A phenylalanine, next to two arginines on a helix, marks this binding site on large ribosomal subunit protein eL20. Facing it is an 88-residue minibinder.

Target sequence: MQAYRVLGSFPNGKNIQEFTMDVVASDEADARHRVESNFGSRHRVSRRFVNIASIEVIDPSDSKEPKVISAFRGDTSPSAAVATESSAASEEE

Starting binder: NHHHSSLSPREALGYLIEYLEELREMVEDVLEERRRGELRYSEKYIREVFRNRVRFIRRYMERHGFSEEVRRRVERLFRYYRYLLFGQ

Co-folded model of the target and the binder:
């Protein structure tokens, strides 16, 4: 999983509106799909007419998007994965 | 290089096909909406969407090392769609 920054535009009424969207995705194809799905659920715009100009991998620390921040914050990982933790702790050699 | 693809060749081909199908669907929708006099978007915007989808597919093929033959077939398809949408 990586953080991606997607730039593009979409029709909003009579105007073309630009956007920047940061997403967590497994690859560029996944990032594109996630952005297009967001527009399909939130706007009258057909997904086919969302214009995506670029997709770039970014350092997650450069994002202000809560979903990106949350996905890359290791300190909030569940200690509830105790089984995973104990198996790691038992590896000595 | 800060970028590393983890896709198998079969997966990469599957996504290429998906992108080409999405392009075809966009083209078909434009042509149908024009025929019905119901096109909602400017010709300038349609050109921008088409150009950026083509650019994305070209970059995708370069990144995943598709053969010259595949790239040539895809470029022929781009020329055909461009003709359908915009004429000569």

Every structure here, like the direction of every change in binding, is a computed prediction that no measurement has confirmed.

That phenylalanine is target F49, and the binder meets the site mainly through its first two helices. Each candidate is made from the current lead and compared with it, beginning with the starting design.

## Candidate 1

What does M26E do in the binder's first helix?

Prediction: It ranks worse. Methionine rests against target R48 and F49, whereas glutamate only grazes them, and binder R53 loses its salt bridge to target E36. Despite the nearby arginine, this spot seems to favor nonpolar packing over an acid.

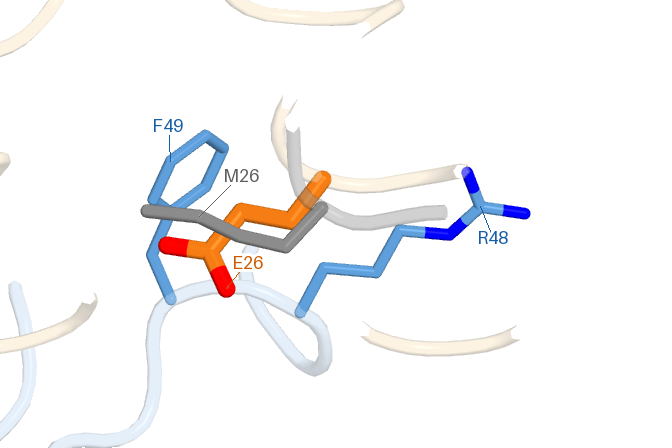
M26E beside target R48 and F49, with the old side chain gray, the new one orange and target residues blue. Throughout, dashed lines are the polar contacts of just the one model drawn; a bond that most other predictions lack is treated as absent in the text.

## Candidate 2

How does E22D, a shorter acid in the first helix, fare?

Prediction: It ranks about the same and is not kept. Aspartate gains a salt bridge to target R47 but, like glutamate, sits near the negative charge of target E36, so any repulsion probably persists.

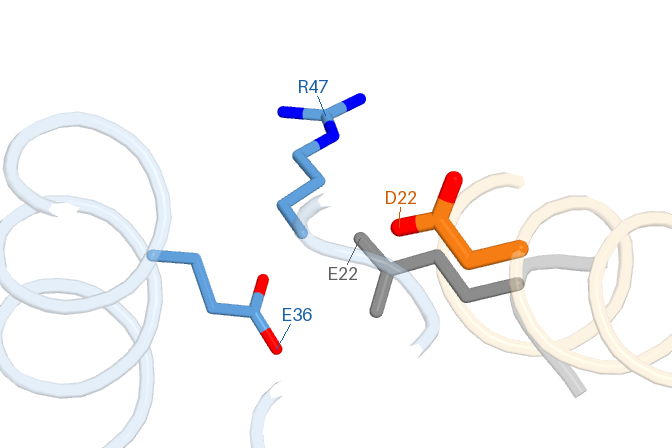
E22D with target E36 and R47.

## Candidate 3

What follows from Y45F and V49Q together in the second helix?

Prediction: Predicted affinity falls sharply. In the current lead, Y45 hydrogen-bonds to the backbone of target S9, F49 and N51, while binder V49 leans on N51. Phenylalanine lacks the bonding hydroxyl, and glutamine is longer and more polar than valine. The variant cannot be placed reliably, and either swap could be responsible.

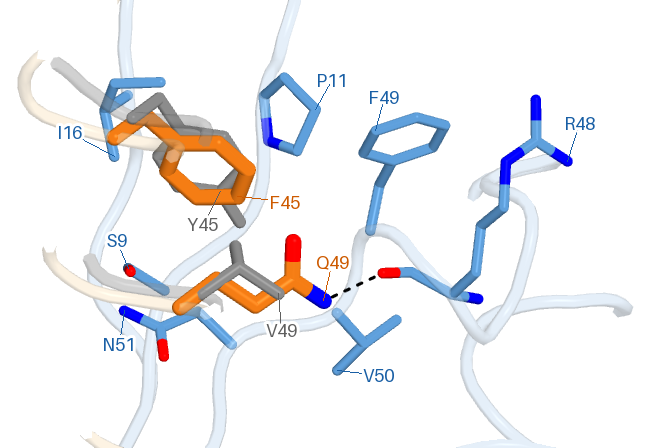
Y45F and V49Q near target S9, P11, F49 and N51.

## Candidate 4

What about one swap in each helix, M26W and R53D?

Prediction: The pair ranks far worse. Binder R53 forms a salt bridge with target E36 and a hydrogen bond to the backbone of target R48. Aspartate would bring a like charge toward E36, while tryptophan adds bulk beside target F49. With no dependable bound model, both explanations are tentative.

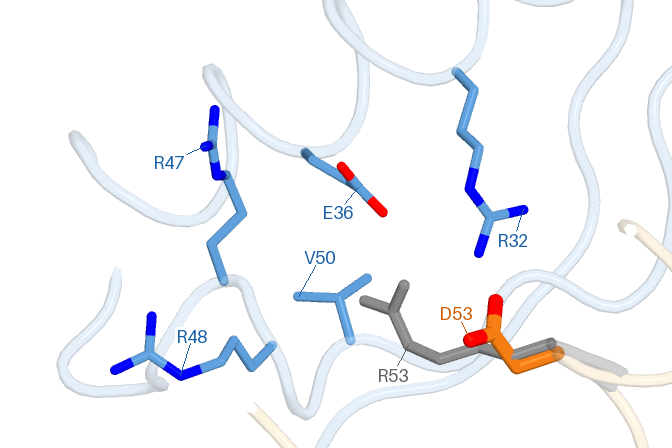
R53D, laid onto the earlier design's pose, near target R32, E36 and R48.

## Candidate 5

How does the second helix respond to V49E?

Prediction: The swap is predicted to weaken binding greatly. Valine offers a compact nonpolar surface to target N51. The variant's position is uncertain, but a longer, charged side chain may be hard to accommodate there.

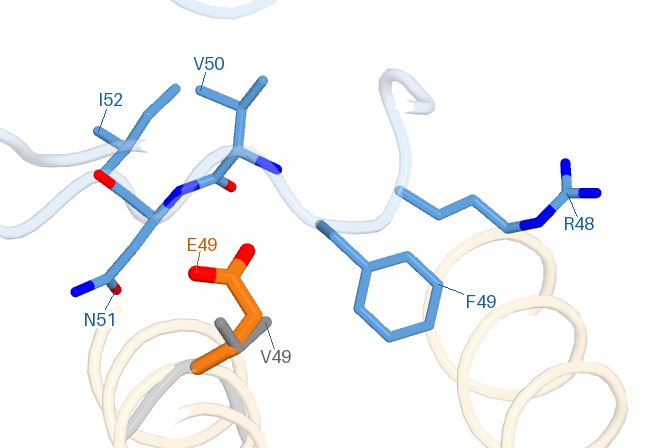
V49E, overlaid on the earlier design's pose, near target F49, V50 and N51.

## Candidate 6

Where does Y45W, a larger ring in the second helix, rank?

Prediction: It is far inferior by the score. Besides bonding to the target backbone, tyrosine nestles among target P11, I16, F49 and N51. Tryptophan yields no trustworthy pose. Both replacements tried here lack the hydroxyl, which suggests that it matters, though size may also count.

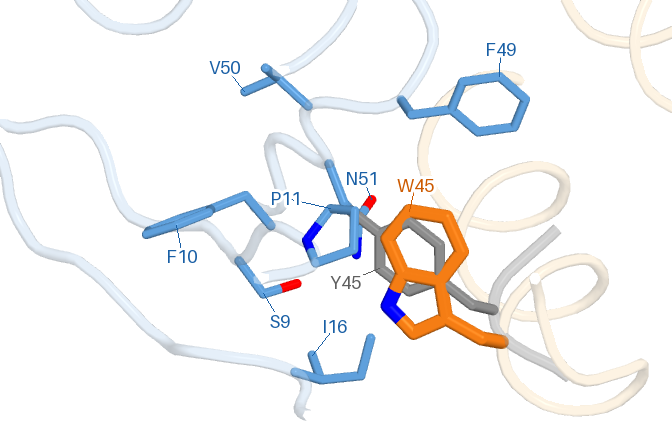
Y45W among target S9, P11, I16, F49 and N51.

## Candidate 7

What does M26W do by itself?

Prediction: Predicted affinity decreases. No clear binding arrangement emerges, but a rigid ring may fit target R48 and F49 less well than flexible methionine. The loss is smaller than in candidate 4, implying that R53D does additional harm there.

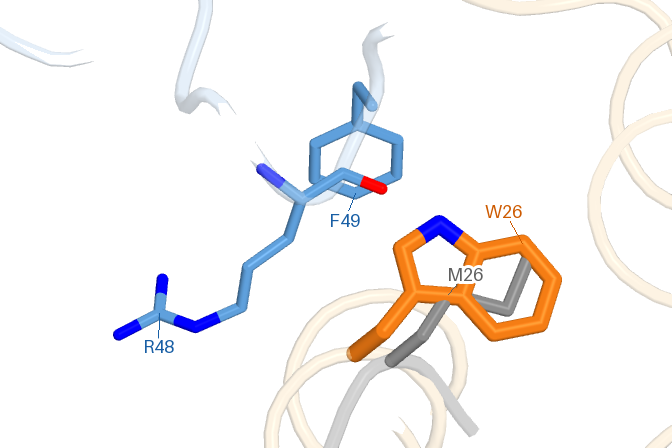
M26W beside target R48 and F49.

## Candidate 8

How do Y19I in the first helix and N52Y in the second fare together?

Prediction: This candidate ranks worse. In the current lead, Y19 touches target A29, while N52 hydrogen-bonds to target N51 and lies against target I52. Losing that small amide could matter, but the variant's placement is unresolved and the two effects cannot be separated.

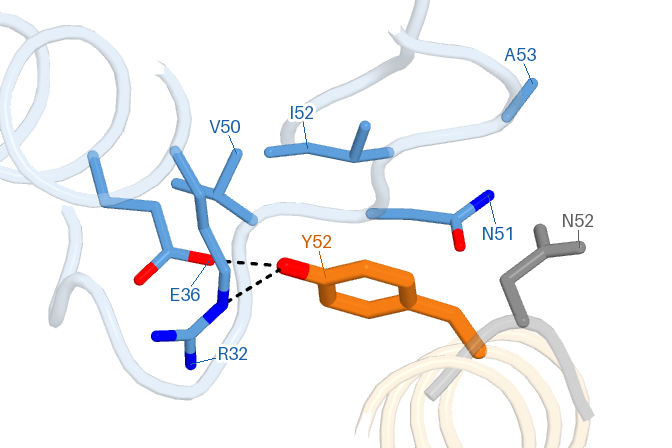
N52Y near target N51, I52 and A53.

## Candidate 9

What happens when E22K accompanies F56L?

Prediction: Together they are predicted to weaken binding. Lysine should ease repulsion from target E36, though it approaches positive target R47. Leucine removes a second-helix ring that covers target E28, R32 and I55. Without a reliable pose, neither swap can be singled out.

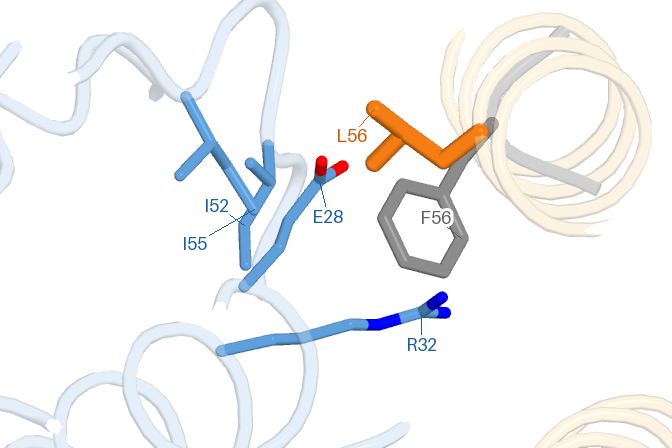
F56L with target E28, R32, I52 and I55.

## Candidate 10

What comes of lengthening a first-helix acid with D29E?

Prediction: Predicted affinity rises, and this becomes the current lead. Both acids form a salt bridge with target R48 and touch target F49, so the contacts do not explain the gain. The extra reach may allow a more relaxed geometry.

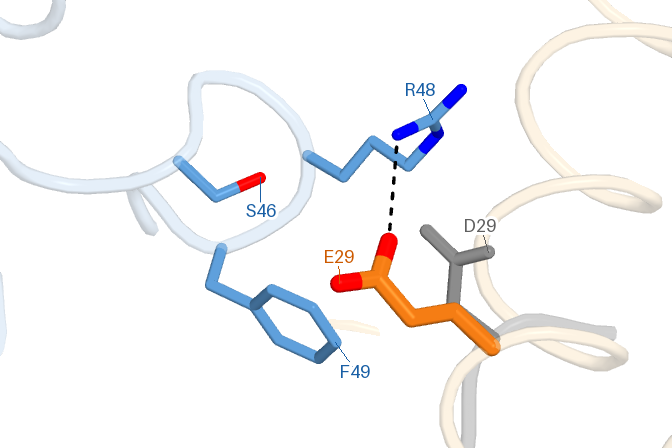
D29E beside target S46, R48 and F49.

## Candidate 11

With E29 in place, what does F56V do?

Prediction: It ranks far worse. The current lead's phenylalanine lies across target A29 and R32, a surface that valine is probably too short to span. The variant has no well-defined bound position.

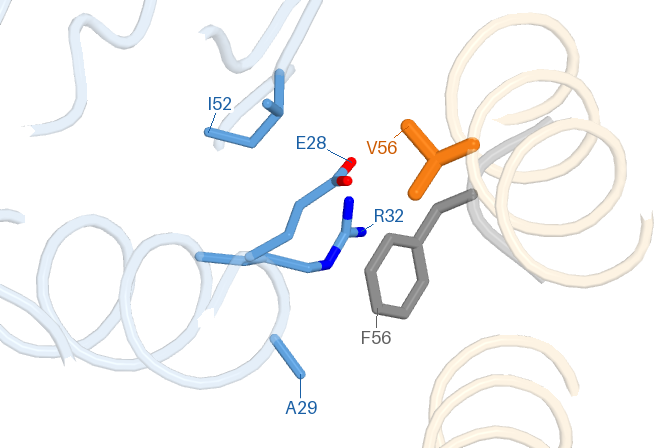
F56V near target E28, A29, R32 and I52.

## Candidate 12

How does Y19D, from ring to acid in the first helix, compare?

Prediction: It is superior by the score and is carried forward. Tyrosine only brushes target A29, whereas aspartate makes a salt bridge with target R32 and a hydrogen bond with target H33. Binder F56 also gains contact with target E28, I52 and A53, and binder E22 no longer sits close to target E36. The charge pairing may help seat both helices.

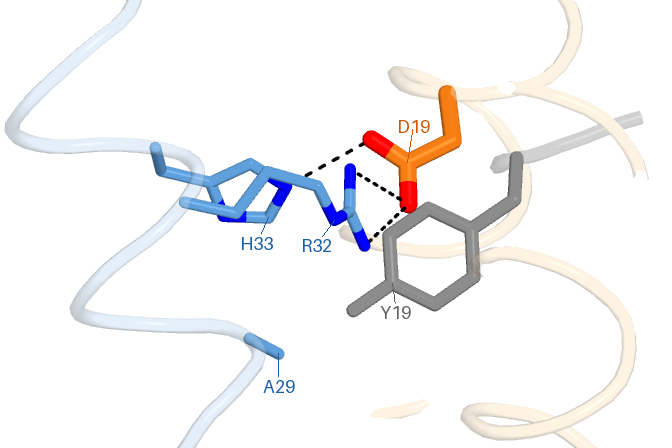
Y19D with target A29, R32 and H33.

## Candidate 13

What if the same position takes phenylalanine, D19F?

Prediction: Predicted affinity falls. The ring reaches target A29 but gives up the bonds to target R32 and H33. Binder F56 leaves target I52 and A53, and binder E22 again nears target E36. A new contact between binder Y15 and target A29 apparently cannot compensate, so D19 stays.

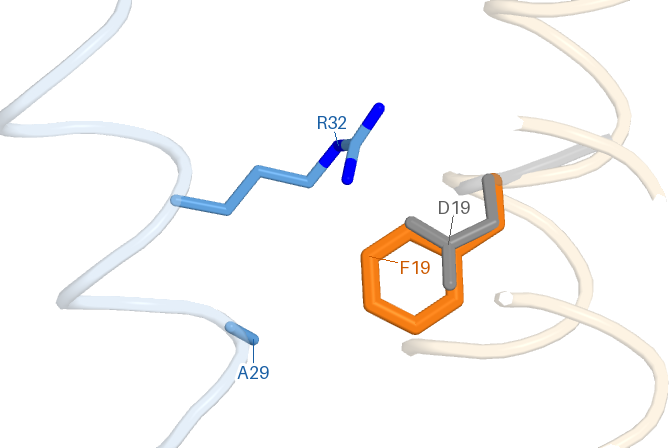
D19F near target A29 and R32, with the old binder laid onto the new pose.

## Candidate 14

What is the effect of R53S in the second helix?

Prediction: The candidate is inferior by the score. Arginine pairs with target E36 and hydrogen-bonds to the backbone of target R47 and R48. Serine, short and uncharged, makes no lasting contact. Binder E18 gains a salt bridge to target R47, seemingly too little to offset the loss.

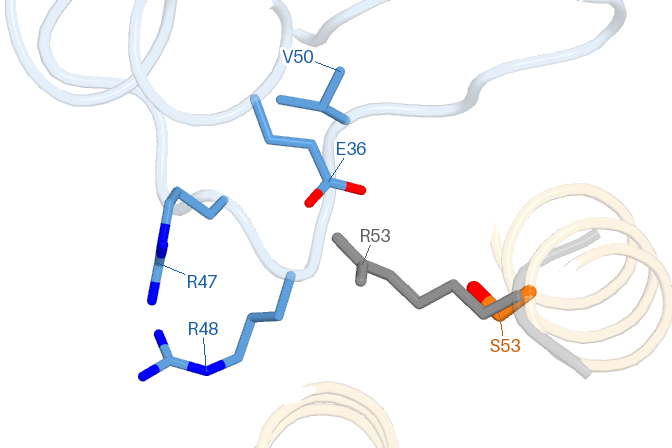
R53S with target E36, R47, R48 and V50.

## Candidate 15

How do Y60H and R63Y, late in the second helix, fare?

Prediction: Predicted affinity increases, and both swaps join the current lead. Histidine keeps tyrosine's contact with target A29, while position 63 trades a salt bridge with target E28 for a glancing touch on target D27. Elsewhere, binder L7 meets target D27, and binder Y15 settles on target A29 and hydrogen-bonds to target D30. The benefit may therefore be indirect, and neither swap alone can claim it.

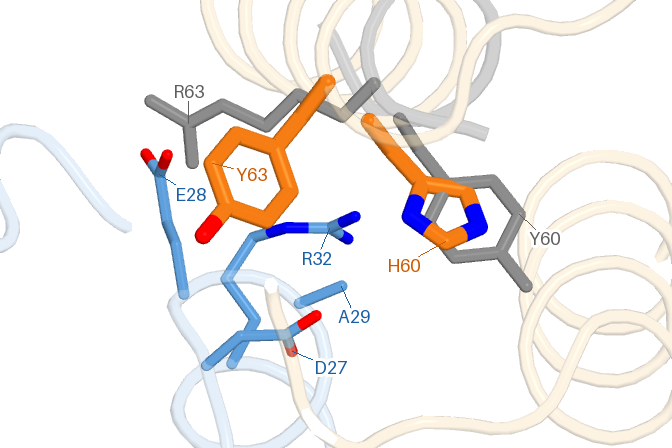
Y60H and R63Y near target D27, E28, A29 and R32.

## Candidate 16

What does F56V do in this new background?

Prediction: It is predicted to weaken binding greatly. Phenylalanine spans target E28, R32 and the strand from I52 to I55, while valine retains only R32. That shrunken footprint supports the idea that this position needs a broad side chain.

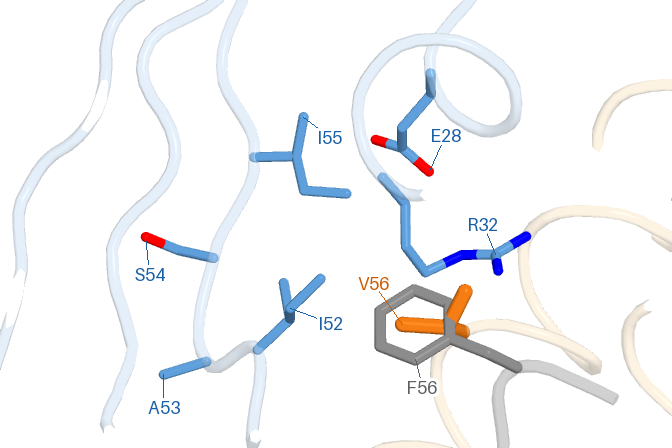
F56V with target E28, R32 and I52 through I55.

## The resulting design

Candidate 15 is the best overall. It carries D29E, Y19D, Y60H and R63Y, ranks far better than the start, and has a confidently modelled interface.

Final binder: NHHHSSLSPREALGYLIEDLEELREMVEEVLEERRRGELRYSEKYIREVFRNRVRFIRRHMEYHGFSEEVRRRVERLFRYYRYLLFGQ

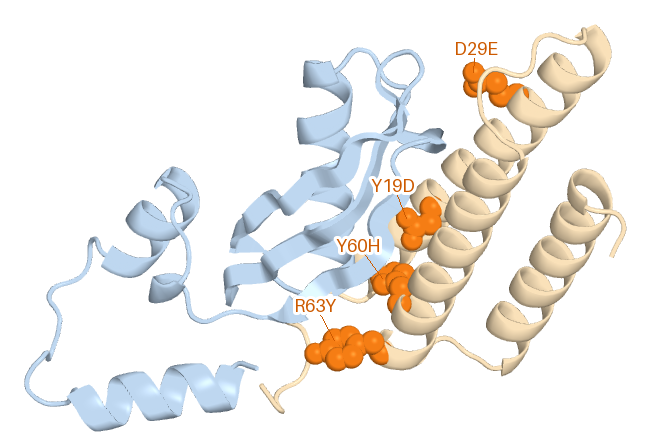
The whole final complex, with the target pale blue, the binder pale orange and side chains that differ from the start as orange spheres.

## What this target wants

On the binder's second helix, the predictions favor tyrosine at 45 to bond with the target backbone, compact valine at 49, arginine at 53 to reach target E36, and phenylalanine at 56 to cover helix and strand. Binder H60 and Y63 are supported only as a pair.

On the first helix, they favor aspartate at 19 facing target R32 and H33, flexible methionine at 26 against target R48 and F49, and glutamate over aspartate at 29, although E29 keeps only its F49 contact in the final model.

They argue against shrinking binder positions 53 or 56, placing glutamate at 26 or 49, putting tryptophan at 26 or 45, and returning a ring to 19. A new salt bridge alone does not ensure higher predicted affinity, and charge pairing appears most useful when the surrounding packing is preserved.